The target is a TlpA disulfide reductase family protein from Achromobacter.

Target sequence: NPPPPPLVLPDLSGREQKLAAWRGNVVIVSFWATWCDPCRDEIPLMSAMAKRHREEGLRLVAVNVGEALGKITTFLAKWPVAGTVLHDRNSTVSKKWDAVGLPANYLVDRGGSIRHWHLGALDWKAANVTSVVTRMLRA

Starting nanobody, numbered sequentially along the chain: EVQLVESGGGLVQAGGSLRLSCVASGITIDENVMAWYRQPPGNERDWVATIFDDKINYADSVKGRFTVSRDNAKNTLYLQMNSLEPEDTATYYCWDPVDKIWGQGTLVTVSS

Predicted complex (target, then binder):
């Protein structure tokens, strides 16, 4: 249960956000890009899950890897995220997190430890995924 | 299973208004991202609007003229179309990206 690498990035307004500020919540940290077709398929699913479990403390932090702000905002108009979108313009944070392929998803517990991670497409509607999330929320 | 049924299309003169409905079953529309698309004759489907939670985004071509709303009690998504132009002629679809389900579409024809 090692601590994650630091995650300190601007949101789309340019305001600095730190993963540590989400302590007390279970956090999905998802690295994505607009050119990543499986990422596009996952965003609505992750958003639905985050909304469904919001009152239980589930939060979504979606980190865009290496794209210009205008491209991100145009994409999000069609494909909104139910959470905070962070801007990793230079791909520095994604490299430190070993998000070498997209999508890359991490489940961070309420204490800030990564409990689960997956590189590549993930079926967020599958029972094995949903049960992991609900178990973490109840812990 | 998820089903989306659009209605409210028809023939309208330029400058007129129409309200389209999309009745959903098998999902709760206020929990999901929902979208409106349209397909002009002989063309690809174009994005019109997306609603999620309390945020609604519109394509530039319809902004200020079209309004999305929903009635959660009826599990129904609406598209209010005002100041219609002949270029708005299309089959209009609602879209559930979570389940990858389209409705059957409802045809809107705007005459000059």
């Amino acid at each position: 249960n090692p601590p994650p690498p630091p995650l300190v990035l601007p949101d789309l307004s340019g305001r600095e956000q730190k993963l540590a500020a989400w302590r007390g919540n279970v956090v999905i940290v998802s690295f994505w890009a607009t050119w990543c077709d499986p990422c596009r398929d996952e965003i609505p699913l992750m958003s639905a899950m985050a909304k469904r479990h919001r009152e239980e403390g589930l939060r979504l932090v979606a980190v865009n890897v290496g794209e210009a702000l205008g491209k991100i905002t145009t994409f999000l108009a069609k494909w909104p995220v139910a959470g905070t979108v962070l801007h990793d313009r230079n791909s520095t944070v994604s490299k430190k997190w070993d998000a070498v392929g997209l999508p890359a998803n991490y489940l961070v517990d309420r204490g800030g430890s990564i409990r689960h991670w997956h590189l590549g497409a993930l079926d967020w509607k599958a029972a094995n995924v949903t049960s992991v999330v609900t178990r973490m929320l109840r812990a | 299973e998820v089903q989306l049924v659009e209605s409210g299309g028809g023939l309208v003169q330029a400058g007129g208004s129409l309200r389209l409905s999309c009745v959903a079953s098998g999902i709760t529309i206020d929990e999901n991202v929902m979208a409106w698309y349209r397909q002009p004759p002989g063309n690809e489907r174009d994005w019109v609007a997306t609603i999620f939670d309390d945020k609604i985004n519109y394509a530039d071509s319809v902004k200020g003229r079209f309004t999305v709303s929903r009635d959660n009690a009826k599990n129904t998504l609406y598209l209010q179309m005002n100041s219609l132009e002949p270029e708005d002629t299309a089959t209009y679809y609602c879209w559930d990206p979570v389940d990858k389900i389209w409705g059957q579409g409802t045809l809107v024809t705007v005459s000059s």

All structures and binding outcomes here are computed predictions, not measurements.

Is E31L/F52H/V98F an upgrade on the starting nanobody?

Prediction: No, a large downgrade. In the starting design, binder F52 rests against target S47, K51, P80 and A82, binder V98 meets target P44 and L45, and binder E31 only grazes target A48 and K51. The variant has no reliable pose. Histidine is more polar than the ring it replaces and phenylalanine is bulkier than valine, but no one substitution can be blamed.

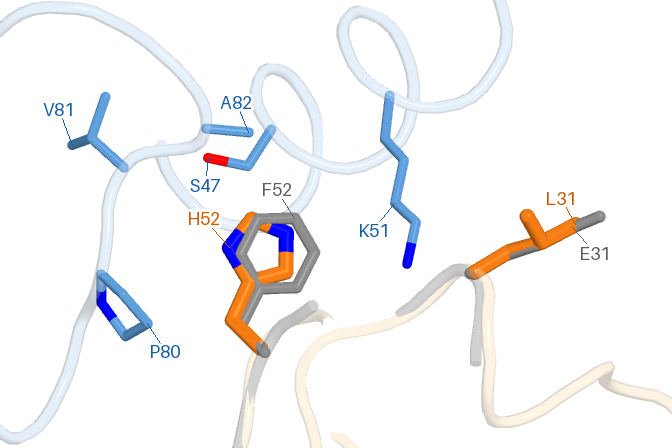
F52H and E31L laid onto the earlier design's pose, with old side chains gray, new ones orange, and target S47, K51, P80, V81 and A82 blue. Throughout, dashed lines are the polar contacts of just the one model drawn; the text counts only contacts that most of the models share.

Is the effect of E31L/D99N on affinity positive, negative, or null?

Prediction: Negative, with weaker binding expected. Binder D99 forms a salt bridge with target K125, which neutral asparagine cannot reproduce. That may contribute, but position 31 changes too, and the variant cannot be placed with confidence.

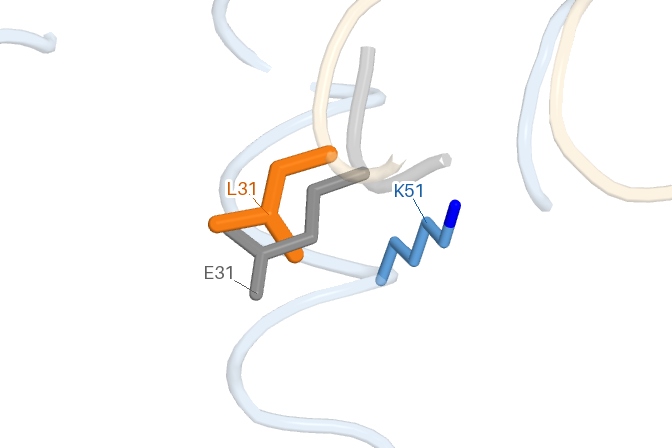
E31L beside target K51.

Which is predicted to bind more tightly, E31Y/N32T/V98I or the running best?

Prediction: The running best, by a wide margin. Binder E31 and N32 only brush target A48, whereas binder V98 sits against the target helix at P44 and L45. A larger residue could crowd that helix, though without a trustworthy pose the cause stays open.

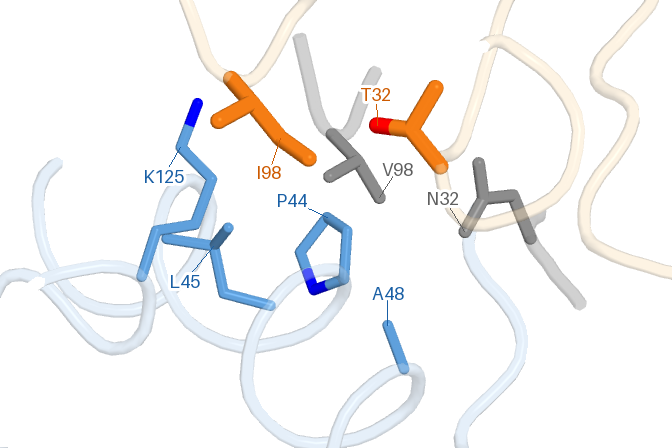
V98I and N32T with target P44, L45, A48 and K125.

Which tag fits E31I alone: better, worse, or tie?

Prediction: Worse, by a lot. Binder E31 has little contact with target A48 and K51, yet this substitution leaves no dependable pose. The old contacts do not explain so large an effect. Perhaps isoleucine, which branches close to the backbone, suits the binder's CDR1 loop poorly.

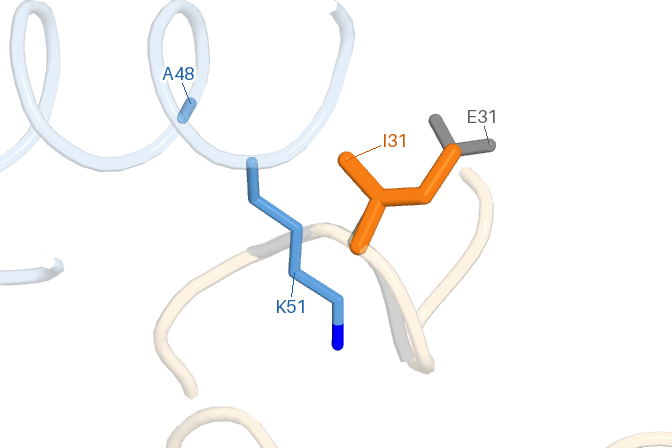
E31I beside target A48 and K51.

What is the binding consequence of V33I/T50A/D53E?

Prediction: Reduced binding is expected. Binder V33 and T50 lie against target P80, T50 hydrogen-bonds to the backbone of target K78, and binder D53 pairs with target K51. Alanine lacks threonine's hydroxyl, a plausible cost, but the variant's placement is uncertain and the other substitutions may matter too.

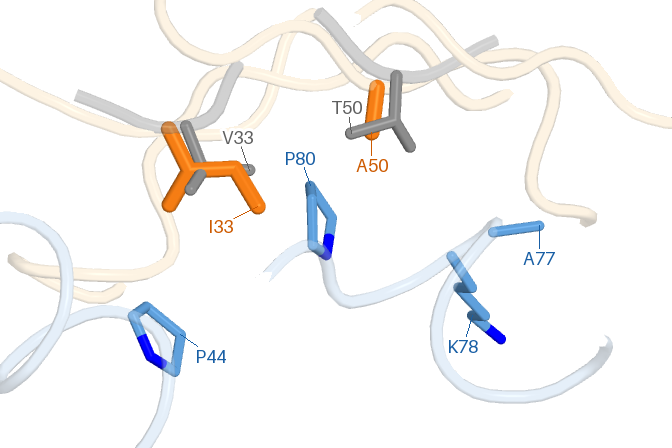
T50A and V33I with target P44, A77, K78 and P80.

Would P97L/D99E bind the target less well than the running best?

Prediction: No, it is predicted to bind better, and it becomes the running best. In the binder's CDR3 loop, L97 keeps proline's contact with target P44 and also reaches target W79, while E99 preserves the salt bridge to target K125. Elsewhere, binder V33 gains contact with target P44, and binder D53 pairs with target R54. Nonpolar packing against the tryptophan is a likely benefit, although the substitutions are not tested separately.

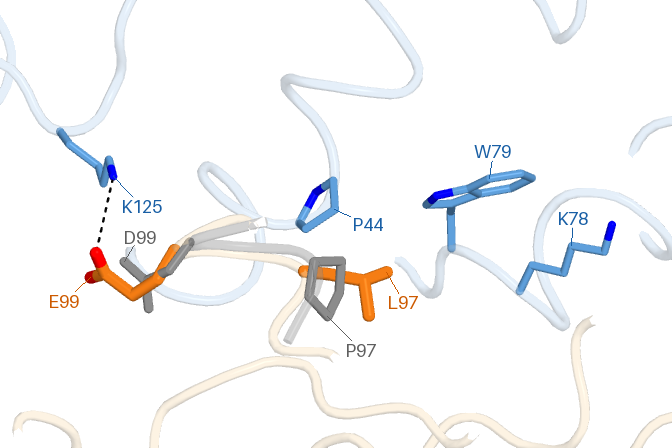
P97L and D99E with target P44, K78, W79 and K125.

Is E31Y/V33T/N57Y an upgrade?

Prediction: No, a downgrade. Binder Y31 settles against target A48, K51 and R52, with a backbone hydrogen bond to K51, and binder Y57 adds contact with target P80. However, binder T33 loses valine's contact with target P44, binder D30 loses its hydrogen bond and salt bridge to target K51, and binder T50 stops packing against target K78. The new contacts seem to come at the expense of existing ones.

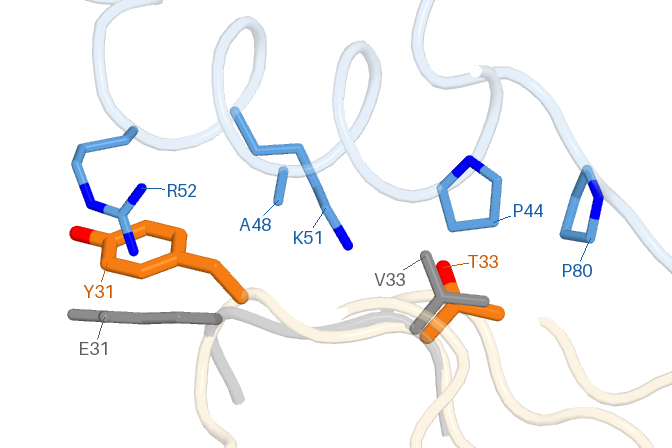
E31Y and V33T with target P44, A48, K51, R52 and P80.

Is the effect of D30S/L97Y on affinity positive, negative, or null?

Prediction: Null, with about the same computed binding, so the running best stays. Binder Y97 still touches target P44 and W79 and adds a hydrogen bond to the backbone of target K78. Binder S30 keeps the backbone hydrogen bond to target K51 but gives up the salt bridge, and binder R70 no longer holds its like charge near that lysine. Gains and losses may cancel.

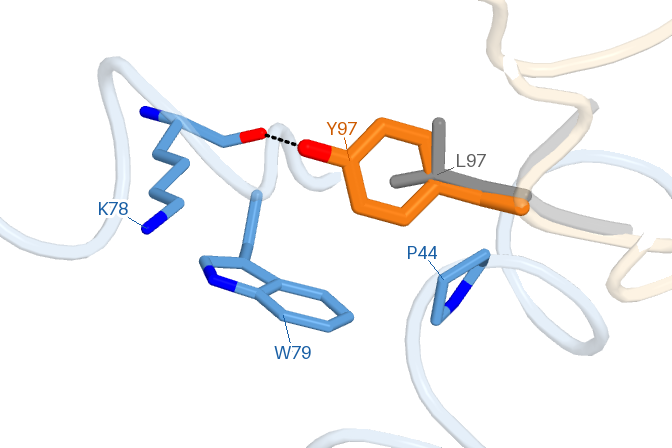
L97Y with target P44, K78 and W79.

Compare L97V with the running best: which is expected to bind more tightly?

Prediction: The running best, by far. Binder V97 still meets target P44 but falls short of target W79. Binder T50 also loses its packing against target K78, while binder V98 picks up target L45. Because this substitution comes alone, it is good evidence that position 97 needs enough length to reach the tryptophan.

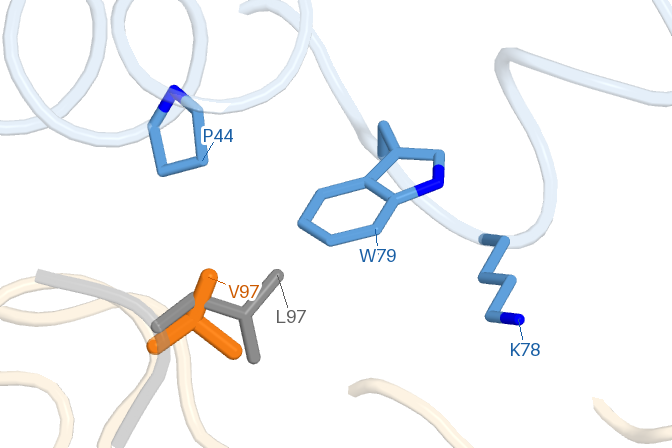
L97V with target P44, K78 and W79.

Is N32F/T50I/V98G better, worse, or a tie?

Prediction: Much worse. No credible pose emerges, so only the old contacts offer clues. Isoleucine removes the hydroxyl of binder T50 from beside the target K78 backbone, glycine removes the side chain that meets target P44, and phenylalanine adds bulk near target A48. Any of these could contribute.

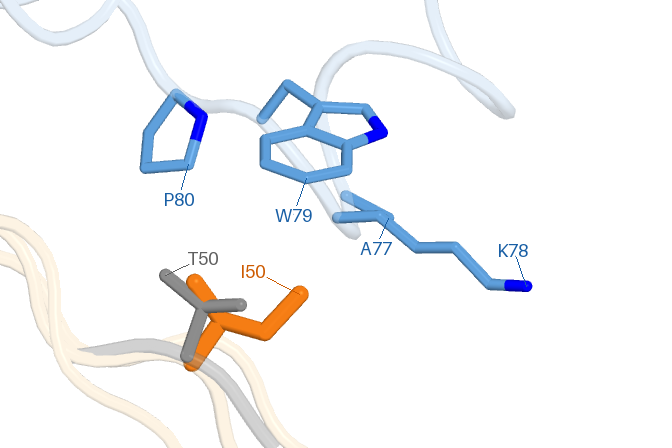
T50I with target A77, K78, W79 and P80.

What does F52L/I56T/L97Q do to binding?

Prediction: It enhances modelled binding, and all three substitutions carry forward. Binder Q97 retains contact with target P44 and W79 and hydrogen-bonds to the backbone of target K78, so glutamine appears to offer both reach and a useful polar tip. Binder L52 lets go of target S47, A48 and K51 and lies along the target loop at P80, V81 and A82. Binder position 56 has no lasting contact before or after. Elsewhere, binder E31 gains packing against target R52, while binder V33 loses target P44 and binder D53 loses target R54. The credit belongs to the combination.

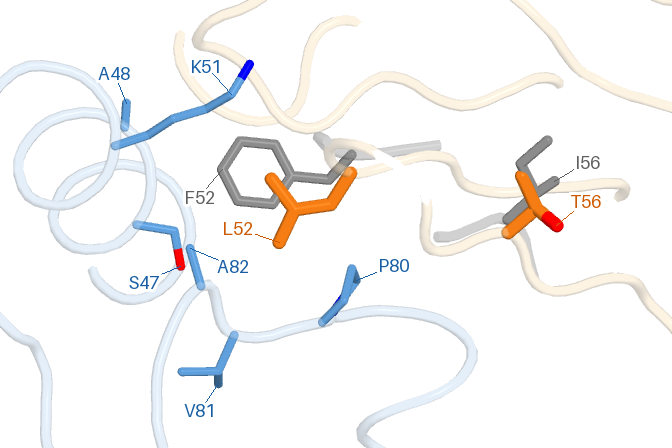
F52L and I56T with target S47, A48, K51, P80, V81 and A82.

Would E31D/V98W bind less well than the running best?

Prediction: Yes, it is expected to bind far less well. Binder E31 now forms a salt bridge with target R52, which the shorter aspartate may struggle to reach. Tryptophan may also be too large where binder V98 meets target P44. The pose is too uncertain to confirm either idea.

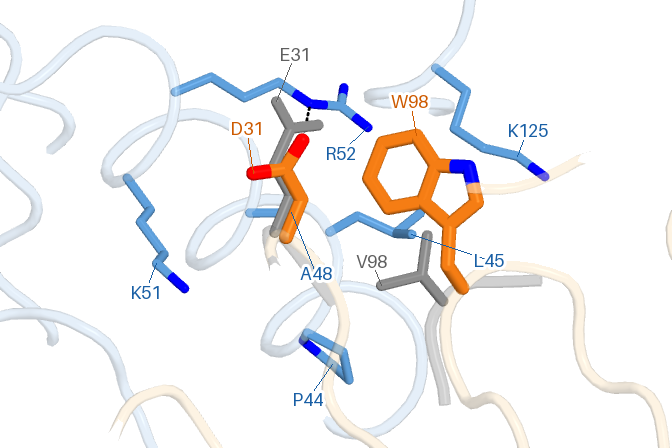
V98W and E31D with target P44, L45, A48, K51, R52 and K125.

Is V33N/Q97L an upgrade?

Prediction: No, a steep downgrade. Binder N33 stays against target P80 and adds a hydrogen bond to its backbone. Binder L97 keeps target P44 and W79 but loses the bond to target K78. Leucine served at 97 in an earlier running best, so that loss may not be the whole story. Burying a polar amide in place of valine could also be costly.

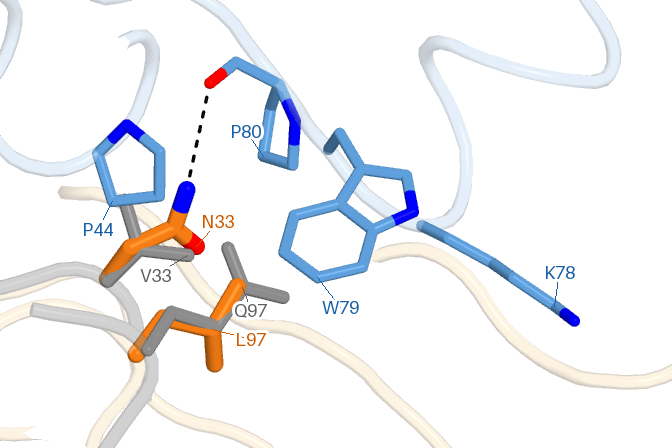
Q97L and V33N with target P44, K78, W79 and P80.

Is the effect of N57W/Q97I on affinity positive, negative, or null?

Prediction: Negative, with lower affinity expected. Binder W57 adds contact with target P80, and binder I97 keeps target P44 and W79 without glutamine's bond to target K78. The hydrogen bond from binder T50 shifts from target K78 to A77, binder L52 gains target K51, and binder E31 parts from target R52. The extra packing apparently fails to repay the disturbed polar contacts.

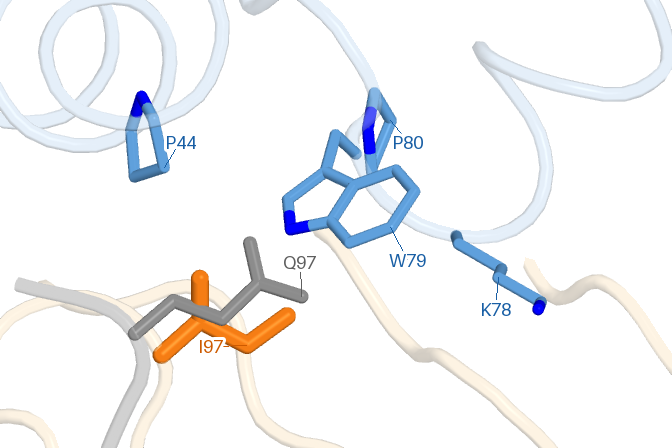
Q97I with target P44, K78, W79 and P80.

Which is modelled to bind more tightly, E31L or the running best?

Prediction: The E31L variant, which becomes the running best. Binder L31 trades the salt bridge with target R52 for packing along target A48, K51 and R52, plus a backbone hydrogen bond to K51. Lysine and arginine have long hydrocarbon stems, which probably offer leucine a nonpolar surface beside the alanine. The same substitution appears in the first two variants, but with other substitutions and in the starting background, so those losses do not settle its own value.

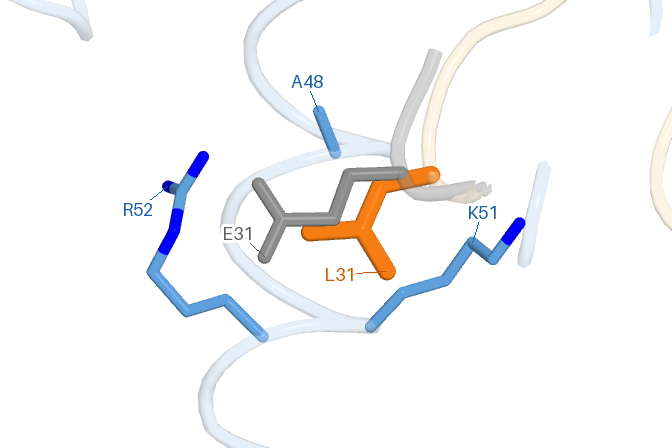
E31L with target A48, K51 and R52.

Which tag fits L31W/T50V/N57V: better, worse, or tie?

Prediction: Worse, by a large margin. Binder W31 still covers target A48, K51 and R52, binder V50 meets target K78 and P80, and binder V57 meets target A77. What disappears is hydrogen bonding, from binder position 31 to target K51 and from binder position 50 to target K78. Valine resembles threonine in shape but has no hydroxyl, which suggests that packing alone is not enough, though no substitution is isolated.

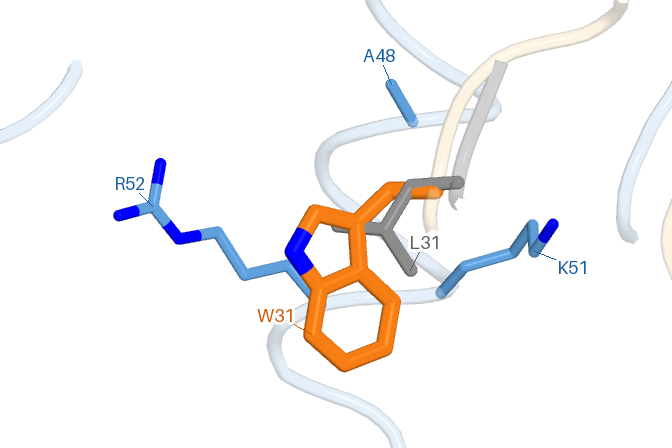
L31W with target A48, K51 and R52.

The overall best design carries E31L/F52L/I56T/P97Q/D99E. It is predicted to bind far better than the start, and its interface is modelled with confidence.

Final sequence: EVQLVESGGGLVQAGGSLRLSCVASGITIDLNVMAWYRQPPGNERDWVATILDDKTNYADSVKGRFTVSRDNAKNTLYLQMNSLEPEDTATYYCWDQVEKIWGQGTLVTVSS

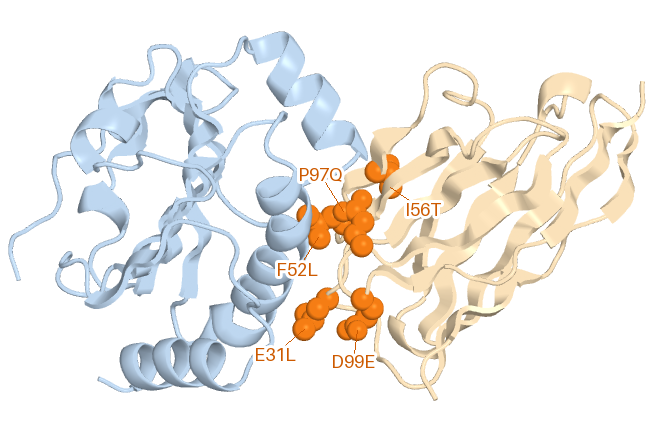
The whole final complex, with the target pale blue, the binder pale orange, and side chains that differ from the start as orange spheres.

The predictions favor a binder that packs against both the target helix from D41 to R52 and the target stretch from A77 to A82, while hydrogen-bonding to the target K78 backbone. Binder position 97 should reach target W79, and the best design uses glutamine there and threonine at 50 to bond with that backbone. Moderate nonpolar side chains supply much of the packing: binder L31 and V98 on the helix, and binder V33 and L52 around target P80, with binder W47 and N57 resting on target A77. The best design also keeps complementary charges, pairing binder D53, E99 and K100 with target K51, K125 and D41, respectively.

The predictions most directly disfavor valine at binder position 97 and, in the starting background, isoleucine at 31. Variants that remove the hydroxyl at binder position 50, replace valine at 33 or 98, or put aromatic rings at 31 or 57 also lose, though always with other substitutions present. Added bulk is best avoided wherever it costs an existing hydrogen bond.